# Reshaping a nanobody against archemetzincin

How do you cover a surface that mixes oily side chains, charged groups and exposed backbone? Burying the oily parts is favorable, but every polar group stripped of water needs a new partner. That was the problem posed by this site on a bacterial archemetzincin. All structures and binding outcomes here were computed, and none was measured.

The target: MRMENPRYAYNDTRCQYNSKLILKHLLDRNFQDSFRLIGVTPVDLYVPILKYVFGLAQIQGKCSIISLHRLYPMFYDQPSNPDLLLARVEKTALHELGHTLGLTHCRDRRCVMYSSTRIEDTDLKQPDFCCTCFELFQWYLKKFLHQSF

The starting nanobody: QVQLVESGGGLVQAGDSLRLACAASGIISSILGMGWFRQAPGKEREYIARIFYRNDRTYYADSVKGRYTISRDNAKNTAYLQMNSLKPEDTANYYCAALVLSFSADGIVLRIYWGQGTQVTVSS

The predicted pose of the binder on its target:
């Protein structure tokens, strides 16, 4: 079952959905049994200063969202490709998870924390952190796990 | 629900080796990684080792680096901690933890599951 259609976030001029409003709505829900949550939506997302985004996350927070809309090969006039879609979703989800732990964008194009401004960026990067980002990921994870006790 | 069960603890002499196992059971979507913590009496819990399943990257605390090795067997949904050259200061209750990715009604959910612990005692 997916998130409800987020009509409250729709912008008629852009024909897109405001990702900050959706994230805020998701944060108002109670997710007591999860360490982190990545909401998944089929709708096209934006933030005001960008044409679109693949996702949005709280920095050092519990919640993030990702959009499937621009991850589908068919959005780019390509045949349906479930393996490619899954690869794109995994990279996008791992990227937003990194943000929820405290990671920021990386300058290494092969690092999953590299900022994807177009789908080619996502396709070229690996579903892995570079060495530096991996050390930060592990440091934040250790910190949060200790705080949970 | 995922359940983690540790085994392989016991009483050994300084310099001995032990191998701990952490077996995962239940509905398992995707394990992202496994980790080991230990807690000695009167001390805070120490994060000592972990393995990230996507690329087998590992981490070891300085206190155990070079002596402990974490590994996994995906067919059995089990992670192992090989502990060599044990010292009395390694005496602790050892816990495993798993980061599990699952699909739910609200999307993709990351959960942490914990084992009950297994005691390791190293005598002089």
């Amino acid at each position: 079952m997916r998130m409800e259609n987020p009509r409250y976030a729709y912008n008629d001029t852009r024909c897109q959905y405001n990702s900050k409003l959706i994230l805020k709505h998701l944060l108002d829900r109670n997710f007591q049994d999860s360490f982190r949550l990545i909401g998944v939506t089929p709708v096209d997302l934006y933030v005001p200063i960008l044409k679109y985004v693949f996702g949005l996350a709280q920095i050092q927070g519990k919640c993030s969202i990702i959009s499937l809309h621009r991850l589908y090969p068919m959005f780019y006039d390509q045949p349906s490709n479930p393996d490619l879609l899954l690869a794109r979703v995994e990279k996008t989800a791992l990227h937003e998870l990194g943000h929820t732990l405290g990671l920021t964008h990386c300058r290494d194009r092969r690092c999953v924390m590299y900022s994807s401004t177009r789908i080619e960026d996502t396709d070229l990067k690996q579903p892995d952190f570079c060495c530096t980002c991996f050390e930060l990921f592990q440091w934040y994870l250790k910190k949060f796990l200790h705080q949970s006790f | 629900q995922v359940q983690l069960v540790e085994s392989g603890g016991g009483l050994v002499q300084a310099g001995d080796s032990l191998r701990l196992a952490c077996a995962a059971s239940g509905i398992i979507s995707s394990i992202l990684g496994m980790g080991w913590f230990r807690q000695a009496p009167g001390k805070e819990r120490e994060y000592i080792a972990r393995i990230f399943y996507r690329n087998d990257r590992t981490y070891y605390a300085d206190s155990v680096k070079g002596r402990y090795t974490i590994s996994r067997d995906n067919a059995k949904n089990t992670a192992y901690l090989q502990m060599n050259s044990l010292k009395p200061e390694d005496t602790a209750n050892y816990y495993c933890a798993a980061l599990v990715l699952s699909f739910s009604a609200d999307g993709i959910v990351l959960r942490i599951y914990w084992g009950q612990g297994t005691q390791v005692t190293v005598s002089s």

Numbering runs sequentially along each chain. Substitutions are always in the binder, and the residues they touch are the target's. A script chose them, building each mutant on the best design so far, the working design.

## Arg50Thr, Leu99Arg, Ala105Leu and Ile108Leu

In CDR2, Arg50 rested on target Gln138. In CDR3, Leu99 touched Leu141, Ala105 grazed Met1 and Arg2, and Ile108 paired backbones with Ile38 while contacting Val40.

I'd call this set a loser for predicted binding. No reliable pose emerged, so the cause stayed uncertain, though a charge beside oily Leu141 was one suspect.

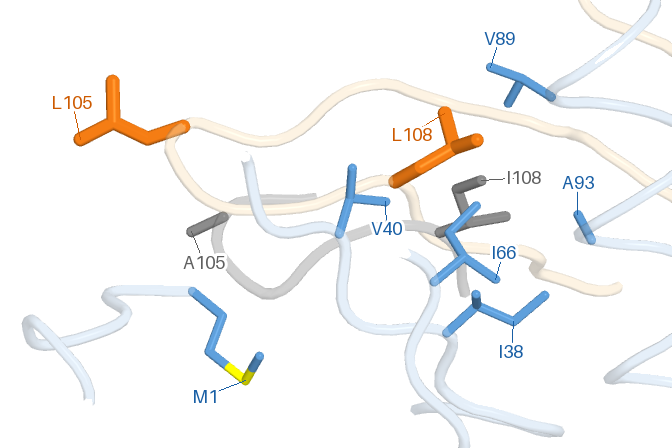
Ile108Leu and Ala105Leu near target Met1, Ile38 and Val40, with old side chains gray, new ones orange and target residues blue. Each close-up shows one of several predicted models, with close polar atoms joined by dashes; some don't hold up in repeat predictions, and the text doesn't count them.

## Arg54Ile and Asp106Phe

Both original residues formed salt bridges: CDR2's Arg54 with target Glu90, and CDR3's Asp106 with Arg29.

The binder bearing these substitutions was predicted to stick about as well as the working design. Ile54 hardly reached the target, while Phe106 lay against Met3, Arg29 and Phe31 and made a backbone hydrogen bond to Val40. New packing may have offset the lost bridges. I kept the starting sequence as the reference.

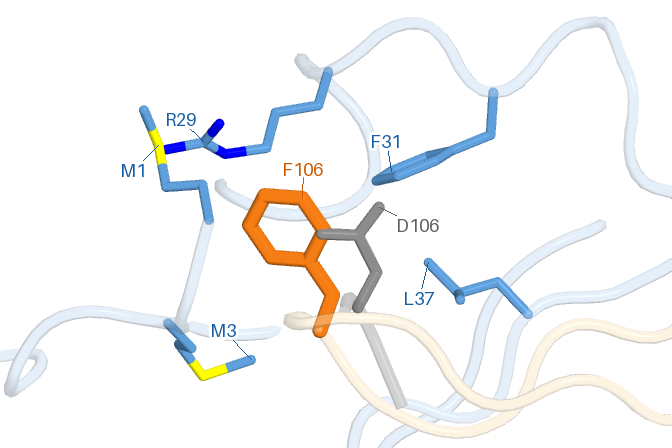
Asp106Phe beside target Met3, Arg29 and Phe31.

## Arg57Lys, Ala105Val, Val109Leu and Arg111Leu

CDR2's Arg57 leaned on target Phe134 and hydrogen-bonded to Phe129's backbone. In CDR3, Ala105 skimmed the target's N-terminus, Val109 touched Ser34, and Arg111 bonded to Asp33's backbone.

Honestly, this mutant looked like a step backward in the model. Its placement was too uncertain to read contacts, although leucine could not have supplied Arg111's side-chain hydrogen bonding.

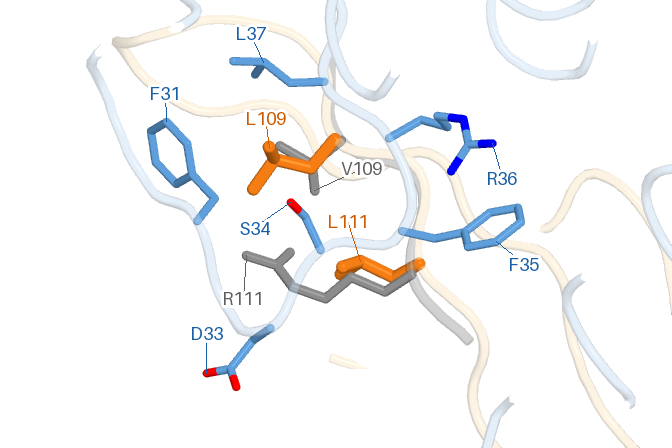
Val109Leu and Arg111Leu near target Asp33, Ser34 and Phe35.

## Phe52Ala, Ala105Lys, Ile108Val and Ile112Leu

CDR2's Phe52 met target Phe134. In CDR3, Ala105 brushed Met1, Ile108 covered Ile38 and Val40, and Ile112 touched Phe35 and Leu145.

On evaluation, this binder was predicted to bind more weakly than the working design. It had no trustworthy pose, but trimming positions 52 and 108 plausibly removed useful nonpolar surface.

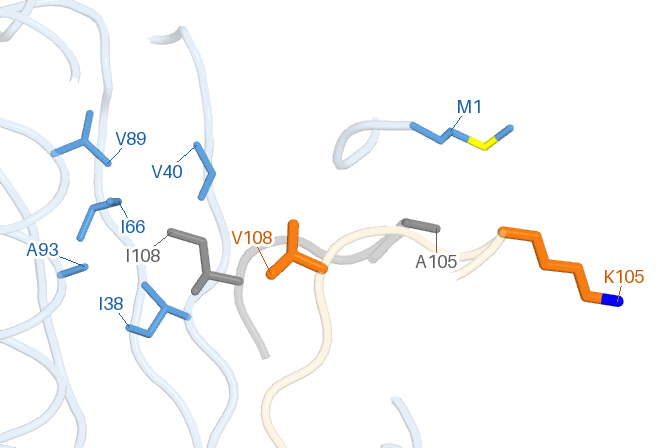
Ile108Val and Ala105Lys laid onto the earlier design's pose, near target Met1, Ile38 and Val40.

## Phe52Ile, Arg57Leu, Ala105Val and Asp106Thr

Phe52 and Arg57 shared target Phe134, Ala105 lay near Met1, and Asp106 paired with Arg29.

Per the model, these substitutions probably lowered affinity. The complex was again uncertain. Changing both partners of Phe134 at once may have been costly.

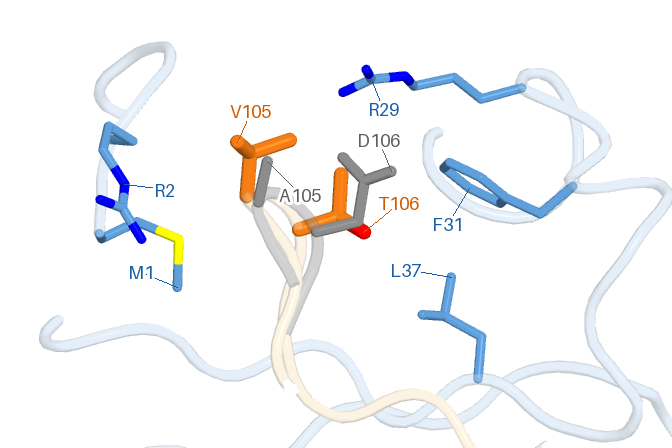
Asp106Thr and Ala105Val near target Met1, Arg29 and Phe31.

## Arg57Lys, Ala105Gly, Val109Pro and Ile112Leu

Arg57 engaged target Phe129 and Phe134, Ala105 grazed Met1, Val109 touched Ser34, and Ile112 met Phe35 and Leu145.

I'd call this combination a predicted loss. No dependable pose was available to explain it. Proline might have distorted the CDR3 stretch whose backbone paired with the target's strand.

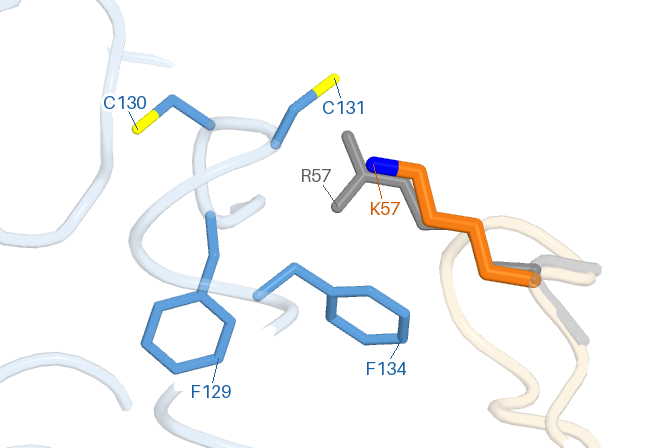
Arg57Lys near target Phe129, Cys131 and Phe134.

## Ser29Leu and Asp106Ser

Binder Ser29, in CDR1, had no lasting contact. Asp106 bridged to target Arg29 and touched Phe31.

The binder bearing this pair was predicted to stick far better and became the working design. The pose shifted. Leu29 settled on target Val89 and Glu90, and Ser106 made a backbone hydrogen bond with Met1. Binder Ser30 now hydrogen-bonded to Glu90 and binder Leu32 reached Phe137, while some framework contacts disappeared. Recruiting CDR1 probably helped, though neither substitution was tested alone.

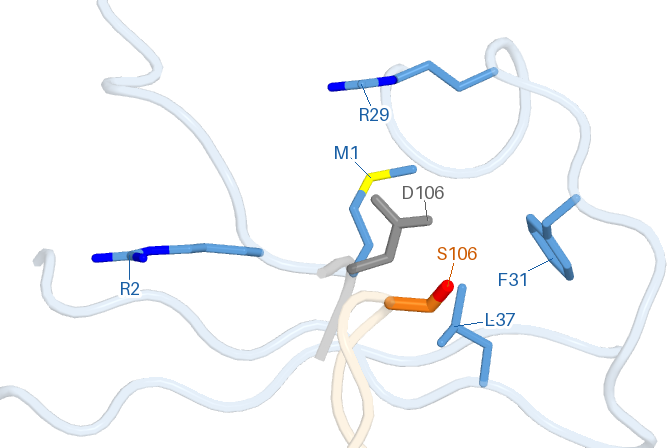
Asp106Ser near target Met1, Arg29 and Phe31.

## Leu29Lys and Gly107Arg

Leu29 sat on target Val89 and Glu90, while CDR3's Gly107 only skimmed Met1, Leu37 and Ile38.

Honestly, this mutant looked like a large step backward in predicted binding. Lys29 found no stable partner, even with Glu90 available, and Arg107 rested only on Met1. The pose moved, and binder Ser30 and Leu32 lost their contacts. Both charges were probably ill suited to largely nonpolar surroundings.

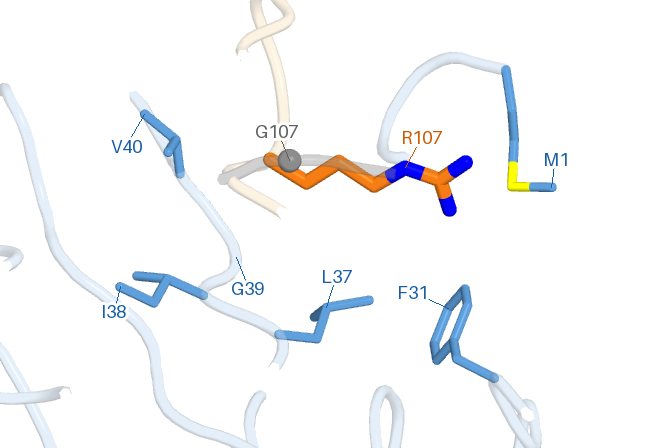
Gly107Arg near target Met1, Leu37 and Ile38.

## Ser106Pro and Leu110Gly

Ser106 bonded to target Met1's backbone. CDR3's Leu110 paired backbones with Phe35 and Arg36, and its side chain touched Phe35 and Leu97.

This binder was computed to bind more weakly than the working design. Pro106 touched Phe31 and Leu37 but lost the Met1 bond. Gly110 kept the backbone pairing without any packing, suggesting that pairing alone was not enough.

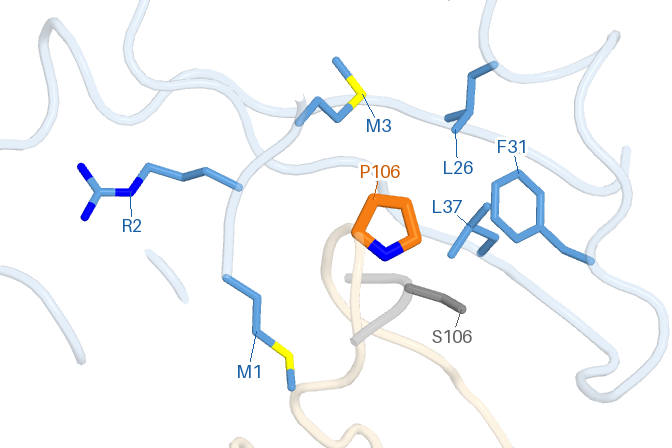
Ser106Pro near target Met1, Phe31 and Leu37.

## Tyr53Met and Gly107Phe

CDR2's Tyr53 lay against target Asp128, and Gly107 offered no side chain to nearby Met1, Leu37 and Ile38.

Per the model, this pair probably boosted affinity, and I carried both forward. Met53 made no persistent contact, but Phe107 nestled among Met1, Met3, Leu26, Phe31, Leu37 and Gly39. Filling that oily hollow was the likeliest explanation. However, CDR2 also rearranged, with binder Arg54 replacing Arg57 as Asp128's salt-bridge partner.

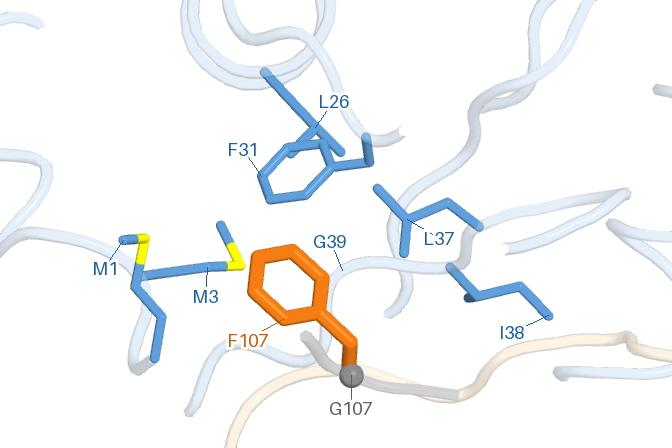
Gly107Phe among target Met1, Met3, Leu26, Phe31 and Leu37.

## Ser106Arg and Ile112Tyr

Ser106 now touched target Arg2 and Met3 and hydrogen-bonded to the backbones of Met3 and Val40. Ile112 rested on Leu145.

I'd call this pair neutral for predicted binding, and the working design stayed. Arg106 kept only the Val40 bond, while Tyr112 reached Gln147 and bonded to Ser148's backbone. Gains and losses apparently balanced.

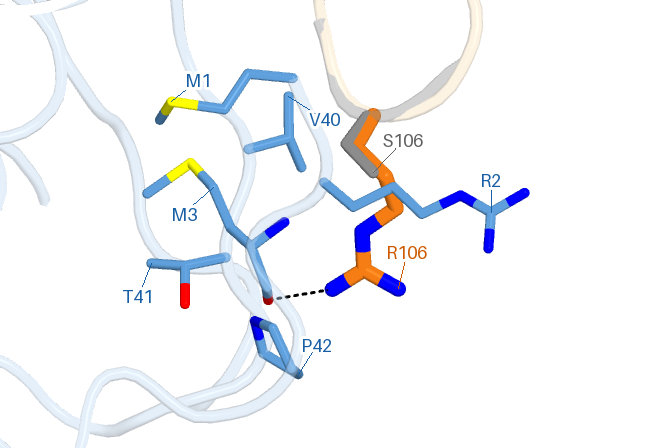
Ser106Arg near target Arg2, Met3 and Val40.

## Asn55Tyr, Leu101Tyr, Phe103Leu and Ser106Glu

CDR2's Asn55 touched target Phe134. In CDR3, Leu101 met Leu94 and Leu97, Phe103 covered Leu86 and Val89, and Ser106 engaged Arg2, Met3 and Val40.

The binder bearing these was predicted to stick far worse. Glu106 preserved serine's contacts and Tyr55 hydrogen-bonded to Glu90, but Tyr101 and Leu103 disengaged, as did binder Leu29. Losing so much packing on one helix probably outweighed the new bond.

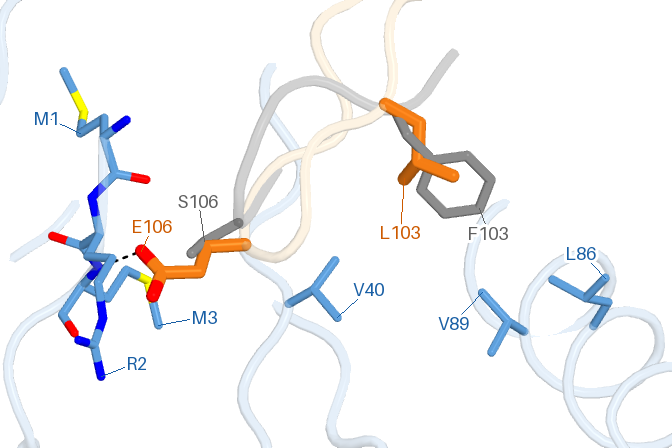
Ser106Glu and Phe103Leu near target Arg2, Met3, Leu86 and Val89.

## Gly33Ala, Asn55Gln, Ser104Arg and Leu110Ile

CDR1's Gly33 grazed target Phe149, Asn55 touched Phe134, and CDR3's Ser104 had no regular partner. Leu110 lay against Phe35, Arg36 and Leu97.

Honestly, this mutant looked like an improvement in the model, and it became the working design. Gln55 kept Phe134 and added a hydrogen bond to Asp128. Ile110 retained the backbone pairing and packed against Arg36 and Ile38. Ala33 and Arg104 made little or no contact. Glutamine's reach and isoleucine's preference for strands may both have helped, but neither was isolated.

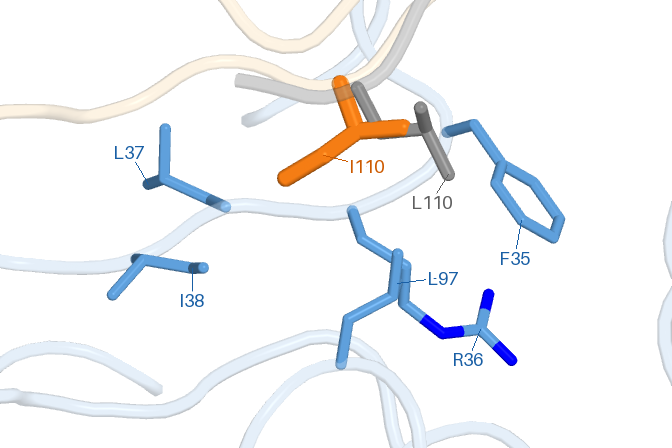
Leu110Ile beside target Phe35, Arg36, Ile38 and Leu97.

## Leu32Arg, Arg57Ile, Phe103Leu and Ile110His

CDR1's Leu32 brushed target Leu94, Leu97 and Phe137. Arg57 touched Phe134 and bridged to Glu135, Phe103 covered Leu86 and Val89, and Ile110 lined the strand.

This binder was predicted to bind far more weakly. Arg32 gained salt bridges to Glu90 and Asp128, but Ile57 lost Glu135 and Leu103 came away. His110 touched Leu97 while giving up Ile38 and the Phe35 bond. The new bridges apparently could not repay those losses.

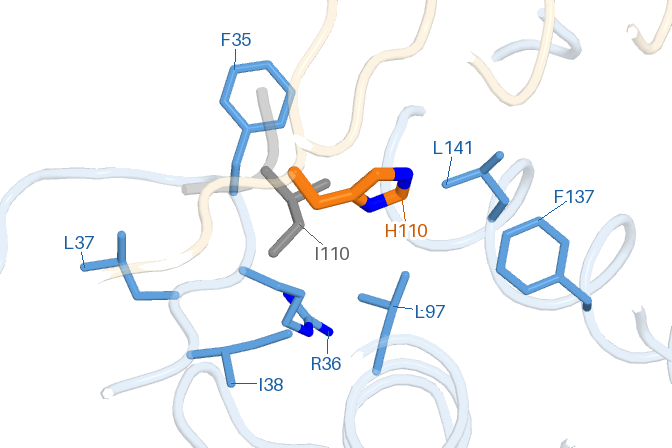
Ile110His near target Phe35, Arg36, Ile38 and Leu97.

## Phe52Trp, Phe107Leu, Ile110Leu and Arg111Phe

Phe52 touched target Phe134, Gln138 and Leu141. Phe107 filled the hollow by Leu26, Ile110 packed against Arg36 and Ile38, and Arg111 skimmed Asp33.

Per the model, these substitutions probably lowered affinity. Trp52 added Phe137 and Phe111 rested on Asp33, but Leu107 scarcely reached the hollow's walls. Leu110 traded Ile38 for Leu97 and lost the Phe35 bond. Since leucine had served at 110 before, I suspected the underfilled hollow most.

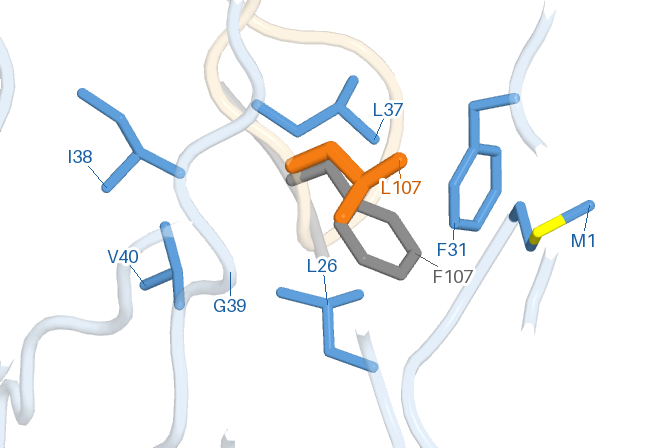
Phe107Leu near target Met1, Leu26, Leu37 and Gly39.

## Leu32Thr, Arg57Phe, Phe103Leu and Ser106Lys

Leu32 grazed target Phe137, Arg57 engaged Phe134 and Glu135, Phe103 covered Leu86 and Val89, and Ser106 touched Arg2 and Met3.

I'd call this set a heavy predicted loss. Thr32 packed against Phe137, but Phe57 surrendered the salt bridge, Leu103 only brushed Leu86, and Lys106 lost Arg2. Binder Gln55 also released Asp128. Every mutant carrying Phe103Leu had now fared much worse, suggesting that leucine lacked the reach, although other substitutions always accompanied it.

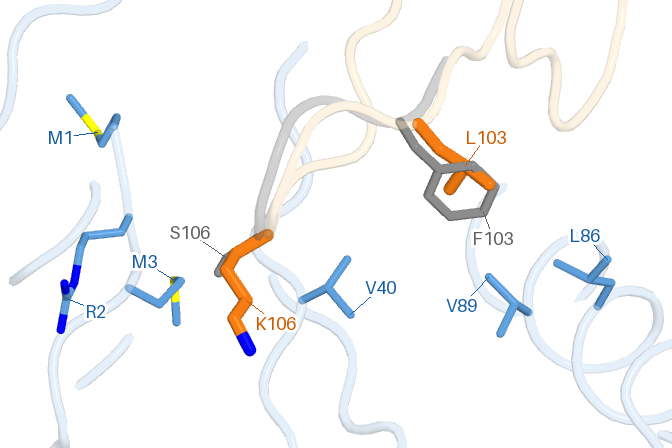
Ser106Lys and Phe103Leu near target Arg2, Met3, Leu86 and Val89.

## Ser106Leu and Val109Ser

Ser106 touched target Arg2 and Met3 and paired with Val40. Val109 rested on Ser34.

The binder bearing this pair was predicted to stick far worse. Leu106 kept Arg2 and Val40 but lost Met3, and Ser109 hydrogen-bonded to Ser34. Farther away, binder Leu29 left Val89. These modest changes did not readily explain so large a drop, though losing strand-favoring valine may have loosened CDR3.

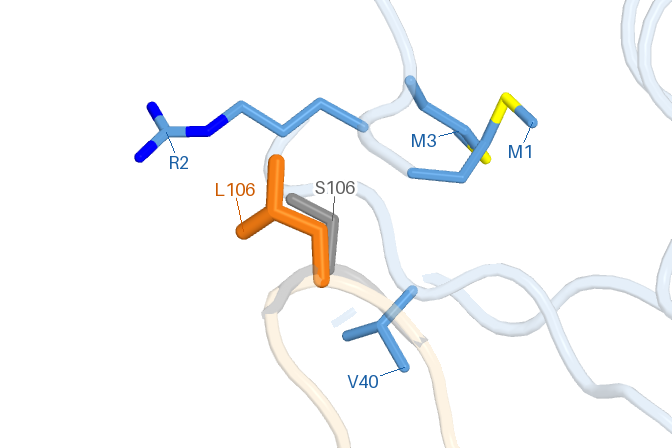
Ser106Leu near target Arg2, Met3 and Val40.

## What this target wants

The best design carried Ser29Leu, Gly33Ala, Tyr53Met, Asn55Gln, Ser104Arg, Asp106Ser, Gly107Phe and Leu110Ile. It was predicted to bind far better than the start, with a confidently modelled interface.

Its sequence: QVQLVESGGGLVQAGDSLRLACAASGIILSILAMGWFRQAPGKEREYIARIFMRQDRTYYADSVKGRYTISRDNAKNTAYLQMNSLKPEDTANYYCAALVLSFRASFIVIRIYWGQGTQVTVSS

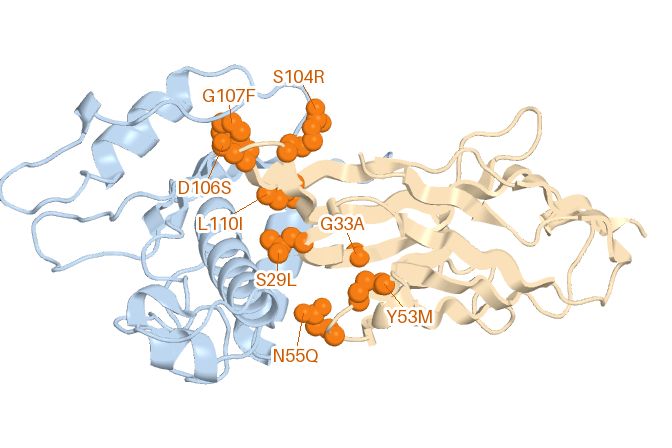
The final complex, with the target pale blue, the binder pale orange and side chains that differ from the start as orange spheres.

The predictions favor a CDR3 that pairs with the target's strand through binder positions 106, 108 and 110, with branched, nonpolar side chains from 108 to 110. Serine suited 106, though arginine also appeared tolerable. They favor phenylalanine at 107, in the hollow by target Leu26 and Leu37, and at 103, over Leu86 and Val89. Binder Leu29 and Ser30 add packing and a hydrogen bond around target Glu90.

Around target Phe134, they favor an aromatic ring at binder position 52, glutamine at 55 reaching Asp128, and arginine at 57 pairing with Glu135. Binder Leu99 and Ile112 supply nonpolar cover for target Leu141 and Leu145.

They disfavor charges at 29 and 107, shrinking the aromatic anchors, stripping the side chain from 110, and trading nonpolar packing for extra polar bonds. Because substitutions always came in groups, each of these preferences remains an inference.